# Working through a minibinder for an RloB-like protein

The target is an RloB-like protein from Catellatospora coxensis: MRRDDYDAAWAVCDVDSFSVTDAARVAREEGVALVWSNPCFEVWLTMHFDNCTAYVEDARRAEALLKRCLPHWDKANLRFGDFRNGVFEAARRAERLGPDPDNNPSSGVWRIIQAIKSTDADDFAQ

The starting design is an 81-residue minibinder: DEAARALRAAARAALRARDEDDEDGDFRVVDPSGRPASGPRAAVLRYFLDLRRELSPSPPRRRIVIIVFGSLTDLARLRSQ

Backbone model:
């Protein structure tokens, strides 16, 4: 079995800045998995701290929600330690919100977490 | 439509690298321009690198490439070349 049969490519996109219809067509043609955050990635980050369920108008509002949870938030200096303890809660919250890209807010990034964890599944099969 | 063209170019570059070698191990996070990311997109790239290490400290058995597309600001920066 060739290695490239198991490789995965993911495109991480924000709904507020990327054509959903055009991206879906191209991703299908190129064999790339799409994950969206609606409206943008900051809602995924906010889900590390809190349920992000109310409609989010735009990126400015999304950042405001994140700063409410993380007052020292600085997009130029993201510190993973601020998010580490909330990763699995973010995944559960995002999955419960319903599908990206149509739901606002939503994020499909939890699927990347599953993909990373599934690479270890082959070790357990032995 | 510019976004769609950028997605196609980045997807083909990522798949080509997958077919050729394992240079950066089995997990890569890339900017669609092929150049080092800066500003907020660099922060997102770093987030995914750290996320991978948190979830799986061992090298993964499959190659995973994550292409991080930014805001329209990132597309405008690409056009200004």
């Amino acid at each position: 079995m060739r290695r490239d049969d198991y490789d995965a490519a993911w495109a991480v996109c924000d709904v507020d800045s990327f054509s959903v219809t055009d991206a879906a067509r191209v991703a299908r043609e190129e064999g790339v998995a799409l994950v969206w955050s609606n409206p943008c990635f900051e809602v995924w980050l906010t889900m590390h701290f809190d349920n992000c369920t109310a409609y989010v108008e735009d990126a400015r509002r999304a950042e405001a929600l994140l700063k409410r949870c993380l007052p020292h938030w600085d997009k130029a200096n993201l510190r993973f330690g601020d998010f580490r303890n909330g990763v699995f809660e973010a995944a559960r919250r995002a999955e419960r919100l319903g599908p990206d890209p149509d739901n606002n807010p939503s994020s499909g990034v939890w699927r990347i977490i599953q993909a990373i964890k599934s690479t270890d599944a082959d070790d357990f099969a032995q | 439509d510019e976004a769609a063209r950028a997605l196609r170019a980045a997807a083909r570059a990522a798949l080509r690298a997958r077919d050729e070698d394992d240079e950066d191990g089995d997990f890569r996070v890339v900017d669609p321009s092929g150049r080092p990311a800066s500003g907020p997109r660099a922060a997102v790239l770093r987030y995914f690198l750290d996320l991978r290490r948190e979830l799986s400290p061992s090298p993964p058995r499959r190659r995973i490439v994550i292409i991080v597309f930014g805001s329209l600001t990132d597309l405008a920066r690409l056009r200004s070349q």

The binder's first helix lies along target Ala23, Val26 and Glu30. Its second helix covers a largely hydrophobic surface including target Phe41, Phe80 and Ile116, while its second strand pairs with the target strand from Ala8 to Val12.

Nothing here is measured in a lab: every structure and outcome is a computed prediction. Each round alters the parent, the best design so far.

## Round 1

Problem: What does Leu7Asp do in the binder's first helix?

Solution: Predicted binding is weaker. Leu7 rests against target Ala23 and Val26, whereas aspartate finds no lasting partner and the pose shifts. A short, charged side chain probably suits this nonpolar patch poorly.

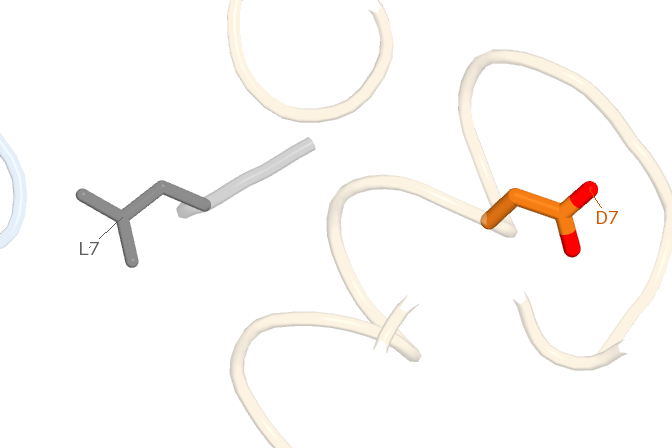
Leu7Asp with the old binder overlaid on the new pose, the old side chain gray and the new orange; target residues, blue in these close-ups, are too distant to appear. Dashes in these pictures mark polar contacts in a single prediction; the discussion ignores those that don't recur across predictions.

## Round 2

Problem: How does Leu51Gln fare in the second helix?

Solution: It is predicted to impair binding. Leucine sits among target Phe80, Val87 and Ile113, but glutamine only grazes target Arg84. The binder moves, and its Tyr47 loses target Phe41 and Trp44, suggesting that this leucine helps seat the whole helix.

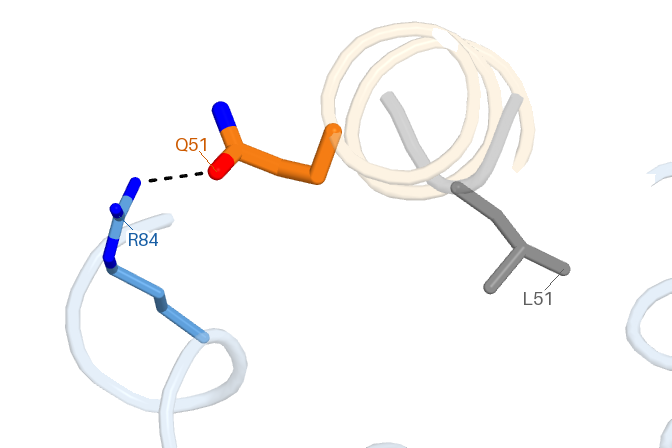
Leu51Gln near target Arg84, with the old binder overlaid on the new pose.

## Round 3

Problem: What follows from Ala11Leu in the first helix?

Solution: Predicted binding is stronger, and this design becomes the parent. Alanine touches only target Glu30, while leucine also reaches Val26, Ala27 and Val32. The larger side chain appears to fill unused hydrophobic space.

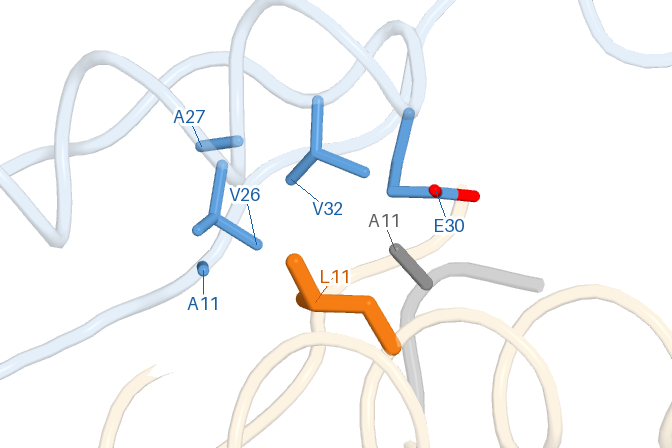
Ala11Leu beside target Val26, Ala27, Glu30 and Val32.

## Round 4

Problem: One turn along, what is the effect of Leu15Tyr?

Solution: The substitution is predicted to impair binding. Leucine contacts target Tyr6 and Val32; tyrosine keeps Tyr6 but trades Val32 for Arg2 and Arg3. The pose shifts, and binder Leu7 and Leu11 lose some of their packing, so the ring may be too bulky here.

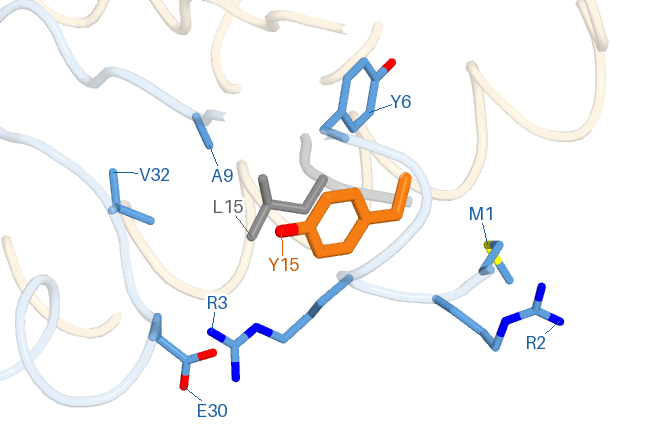
Leu15Tyr with target Arg2, Arg3, Tyr6 and Val32.

## Round 5

Problem: What happens with Ala43Gln in the second helix?

Solution: Predicted binding is about the same, so the parent stays. Alanine touches target Trp73 and Leu78. Glutamine also reaches Leu45 and Lys75 and hydrogen-bonds to Glu42 and Trp73. Those bonds may only repay the cost of removing water from polar groups.

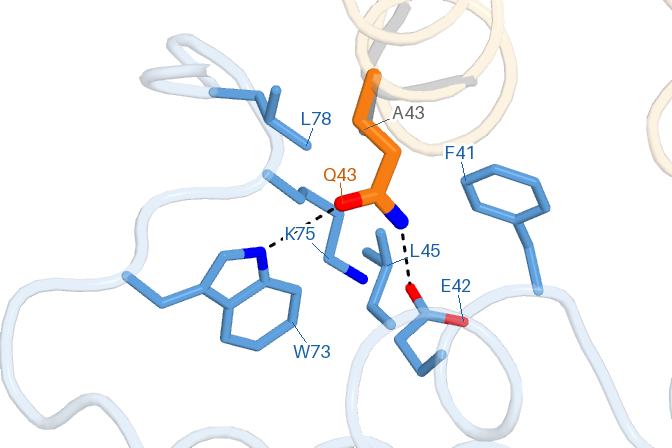
Ala43Gln among target Glu42, Leu45, Trp73, Lys75 and Leu78.

## Round 6

Problem: How does Gly70Arg play out in the loop after the second strand?

Solution: Predicted binding hardly changes. Glycine makes backbone hydrogen bonds with target Val12 and Asp14. Arginine keeps the latter and forms salt bridges with target Asp14 and Glu42, a gain perhaps offset by losing the bond to Val12. Glycine stays.

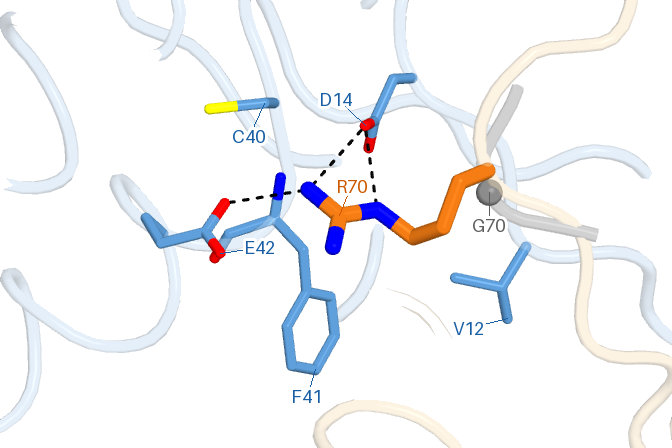
Gly70Arg near target Val12, Asp14 and Glu42.

## Round 7

Problem: What does the combination Leu15Tyr + Ala43Phe + Pro60Asn do?

Solution: Predicted binding is weaker. Tyr15 again loses target Val32. Phe43 gives up target Trp73 while adding Leu45, Arg79 and Phe83, and loop residue 60 exchanges contact with target Thr119 for a brush against Ile116. Leu15Tyr is unfavorable alone and could suffice to explain this, leaving the other two unresolved.

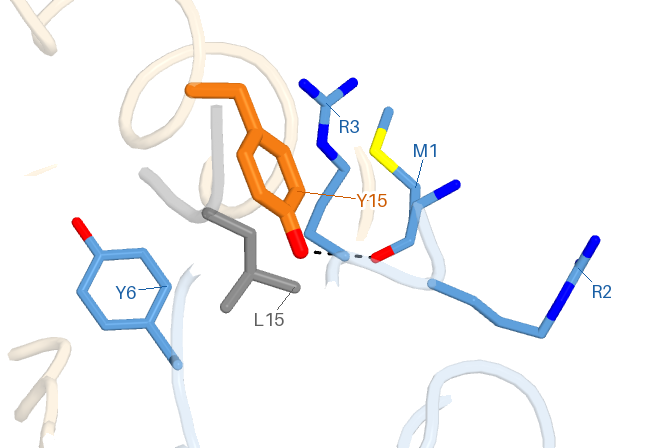
Leu15Tyr near target Arg3 and Tyr6, with the old binder overlaid on the new pose.

## Round 8

Problem: What comes of Arg62Lys, just before the second strand?

Solution: Predicted binding is essentially unchanged, and the parent stands. Arginine touches target Asp7 and Thr119 and forms a salt bridge with Asp122; lysine only skims Asp7. That salt bridge apparently contributes little.

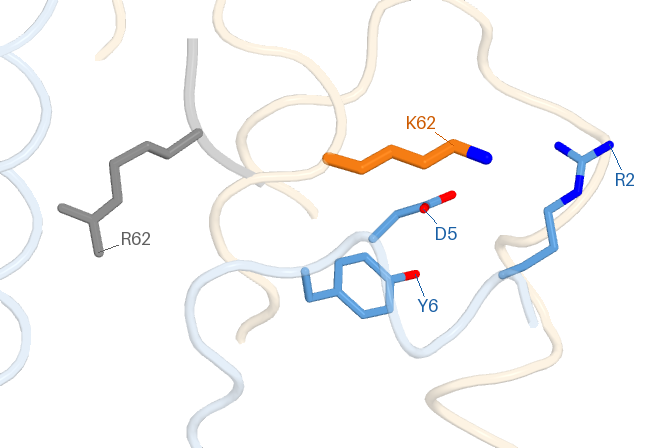
Arg62Lys near target Arg2, Asp5 and Tyr6, with the old binder overlaid on the new pose.

## Round 9

Problem: How does Ala43Tyr + Ser58Arg + Phe69Leu compare with the parent?

Solution: The set is predicted to improve binding, and all three substitutions carry forward. Tyr43 keeps alanine's contacts with target Trp73 and Leu78, adds Phe41, Leu45 and Lys75, and hydrogen-bonds to Glu42. Loop residue 58 has no stable partner before or after. Leu69 retains target Ala11 and the backbone bond to Val12 but loses Cys13. Tyrosine's broad packing is a plausible cause, though no round isolates it.

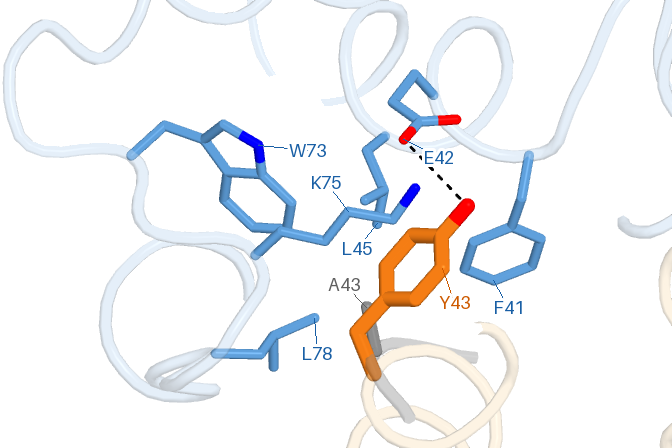
Ala43Tyr among target Phe41, Glu42, Leu45, Trp73, Lys75 and Leu78.

## Round 10

Problem: What results from Arg16Thr + Arg18Gly + Arg61Lys?

Solution: Predicted binding stays about level, and none is kept. In the first helix, Thr16 grazes target Met1 where arginine had no regular partner. In the loops, Gly18 gives up a salt bridge with target Asp5, and Lys61 touches target Asp123 as arginine did. These contacts near the target's ends seem dispensable.

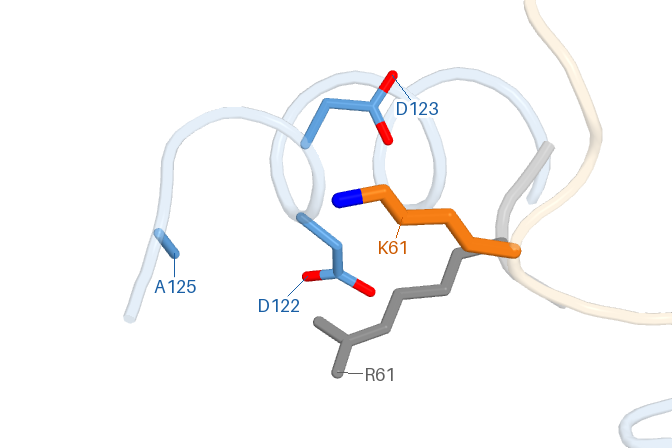
Arg61Lys near target Asp122, Asp123 and Ala125.

## Round 11

Problem: What is the effect of Leu7Ile + Phe48Trp + Ile67Val?

Solution: Together they are predicted to impair binding. Ile7 preserves leucine's contacts with target Phe18, Ala23 and Val26. In the second helix, Trp48 keeps target Val12, Val109 and Ile112 but loses Phe41. In the strand, the shorter Val67 keeps its backbone bonds but no longer reaches target Val32. Hydrophobic shape probably matters, although no single substitution can be blamed.

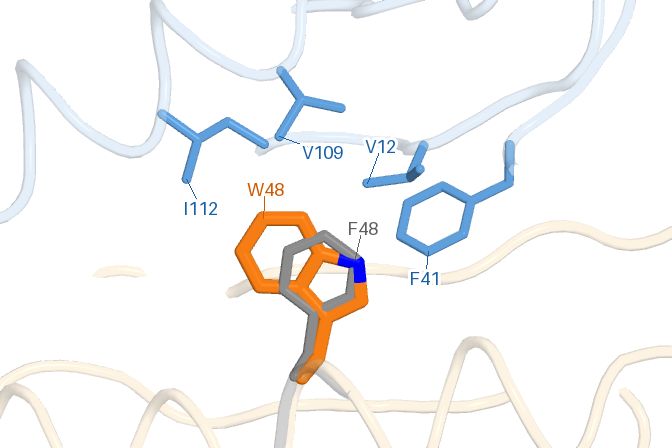
Phe48Trp with target Val12, Phe41, Val109 and Ile112.

## Round 12

Problem: What does Ser56Val do in the loop after the second helix?

Solution: Predicted binding is stronger, making this the new parent. Serine has no consistent contact in the previous parent, whereas valine packs against target Ile116. Binder Leu51 also gains Ile116, while binder Leu55 moves from it to target Val87. Valine likely extends the helix's hydrophobic footprint.

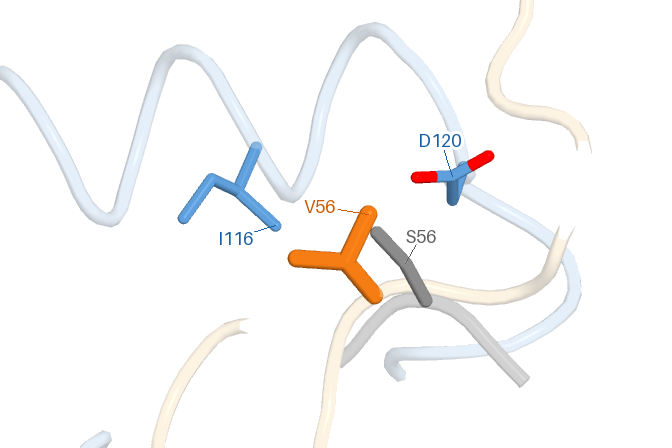
Ser56Val beside target Ile116 and Asp120.

## Round 13

Problem: How does Tyr43Gln + Val44Ile + Arg62Lys fare?

Solution: Predicted binding is much the same, so the parent remains. Gln43 loses tyrosine's contact with target Phe41, but still hydrogen-bonds to Glu42 and adds a bond to Trp73. Ile44 keeps target Phe41 and adds Val12, while Lys62 swaps target Thr119 for Asp7. Tyrosine is thus replaceable in this combination, a further reason for caution in crediting it with round 9.

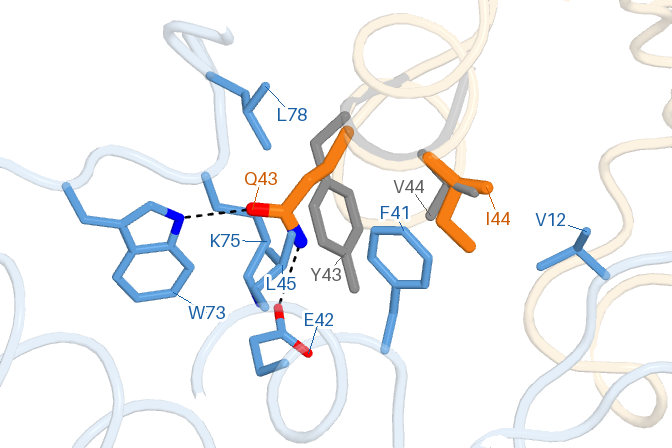
Tyr43Gln + Val44Ile with target Val12, Phe41, Glu42 and Trp73.

## Round 14

Problem: What happens with Arg61Lys alone?

Solution: It leaves predicted binding about where it was and is not adopted. Arginine lightly brushes target Thr119 and Asp120, while lysine rests on Thr119. Either positive side chain seems acceptable in this loop.

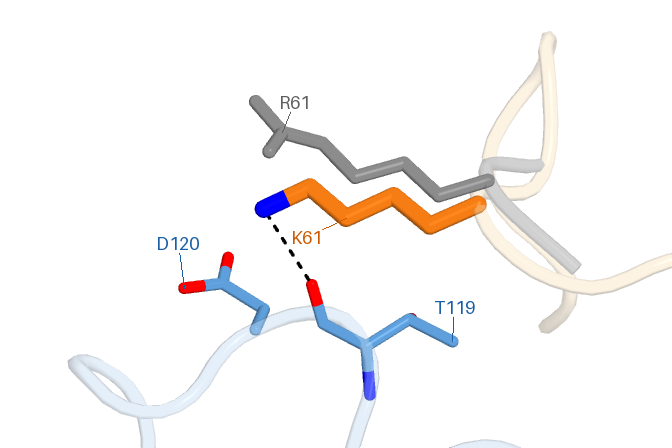
Arg61Lys near target Thr119 and Asp120.

## Round 15

Problem: What follows from Ile64Asp in the second strand?

Solution: Predicted binding is weaker. Isoleucine makes only light contact with target Ala8, Trp10 and Ala115. Aspartate hydrogen-bonds to Trp10 and the Ala8 backbone, but lies near the negative target Asp7, and binder Arg63 and Gly70 lose backbone bonds to the target strand. Repulsion and disturbed strand pairing probably outweigh the new bonds.

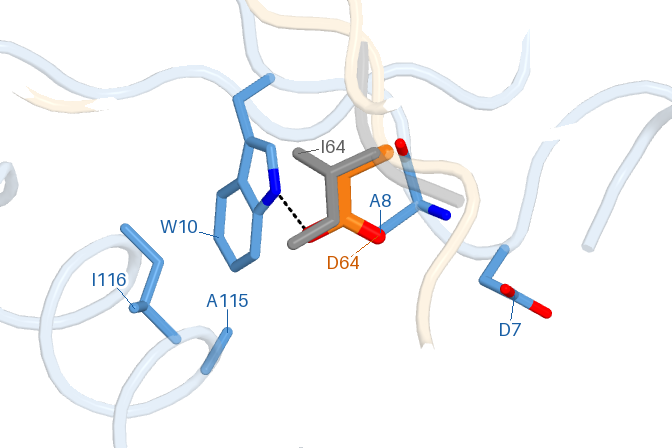
Ile64Asp among target Asp7, Ala8, Trp10 and Ala115.

## Round 16

Problem: What does Val44Ile do by itself in the second helix?

Solution: Predicted binding shows no clear change, so valine stays. Both side chains lie against target Phe41, and the extra carbon finds no new partner.

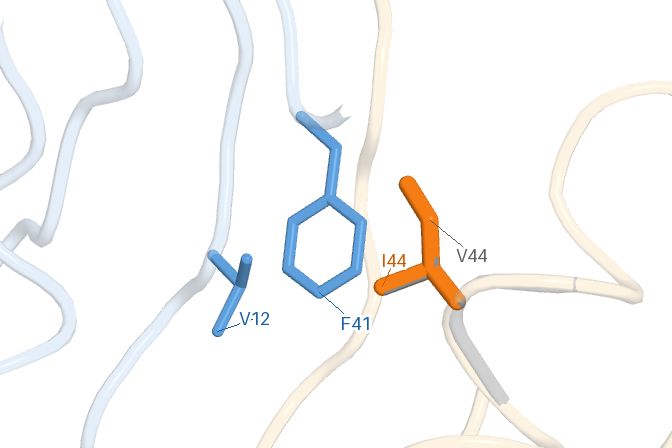
Val44Ile beside target Val12 and Phe41.

## What the predictions favor

The best design comes from round 12 and carries Ala11Leu + Ala43Tyr + Ser56Val + Ser58Arg + Phe69Leu. Its interface is confidently modelled, and its predicted binding is far stronger than the starting design's.

Its sequence is: DEAARALRAALRAALRARDEDDEDGDFRVVDPSGRPASGPRAYVLRYFLDLRRELVPRPPRRRIVIIVLGSLTDLARLRSQ

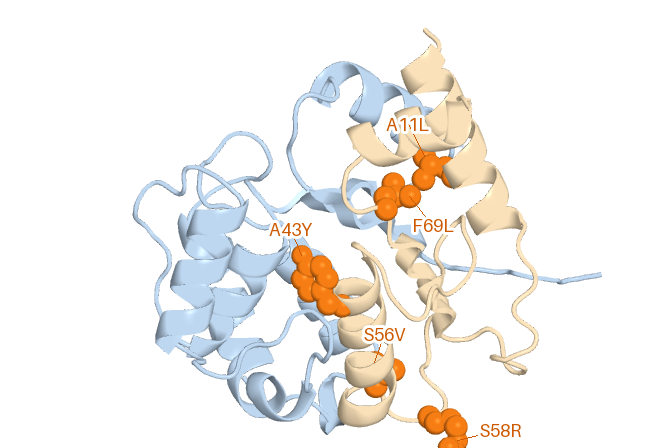
The final complex, with the target pale blue, the binder pale orange and side chains that differ from the start as orange spheres.

On the binder's first helix, the predictions favor leucine at 7, 11 and 15, covering target Phe18, Ala23, Val26, Ala27 and Val32. On the second helix and its following loop, they favor Leu51 against target Phe80, Val87 and Ile113, and Val56 against target Ile116.

Binder Tyr47, never varied, and Phe48 provide aromatic packing around target Phe41. Binder position 43 accommodates tyrosine or glutamine, both hydrogen-bonding to target Glu42, and 44 takes valine or isoleucine. The second strand pairs with the target's backbone, with isoleucines retained at 64 and 67.

The predictions argue against aspartate at binder position 7, glutamine at 51, a bulky tyrosine at 15, and negative charge at 64 beside target Asp7. Salt bridges from the binder's loops make little difference, while well-fitted hydrophobic side chains bring the clearest predicted gains.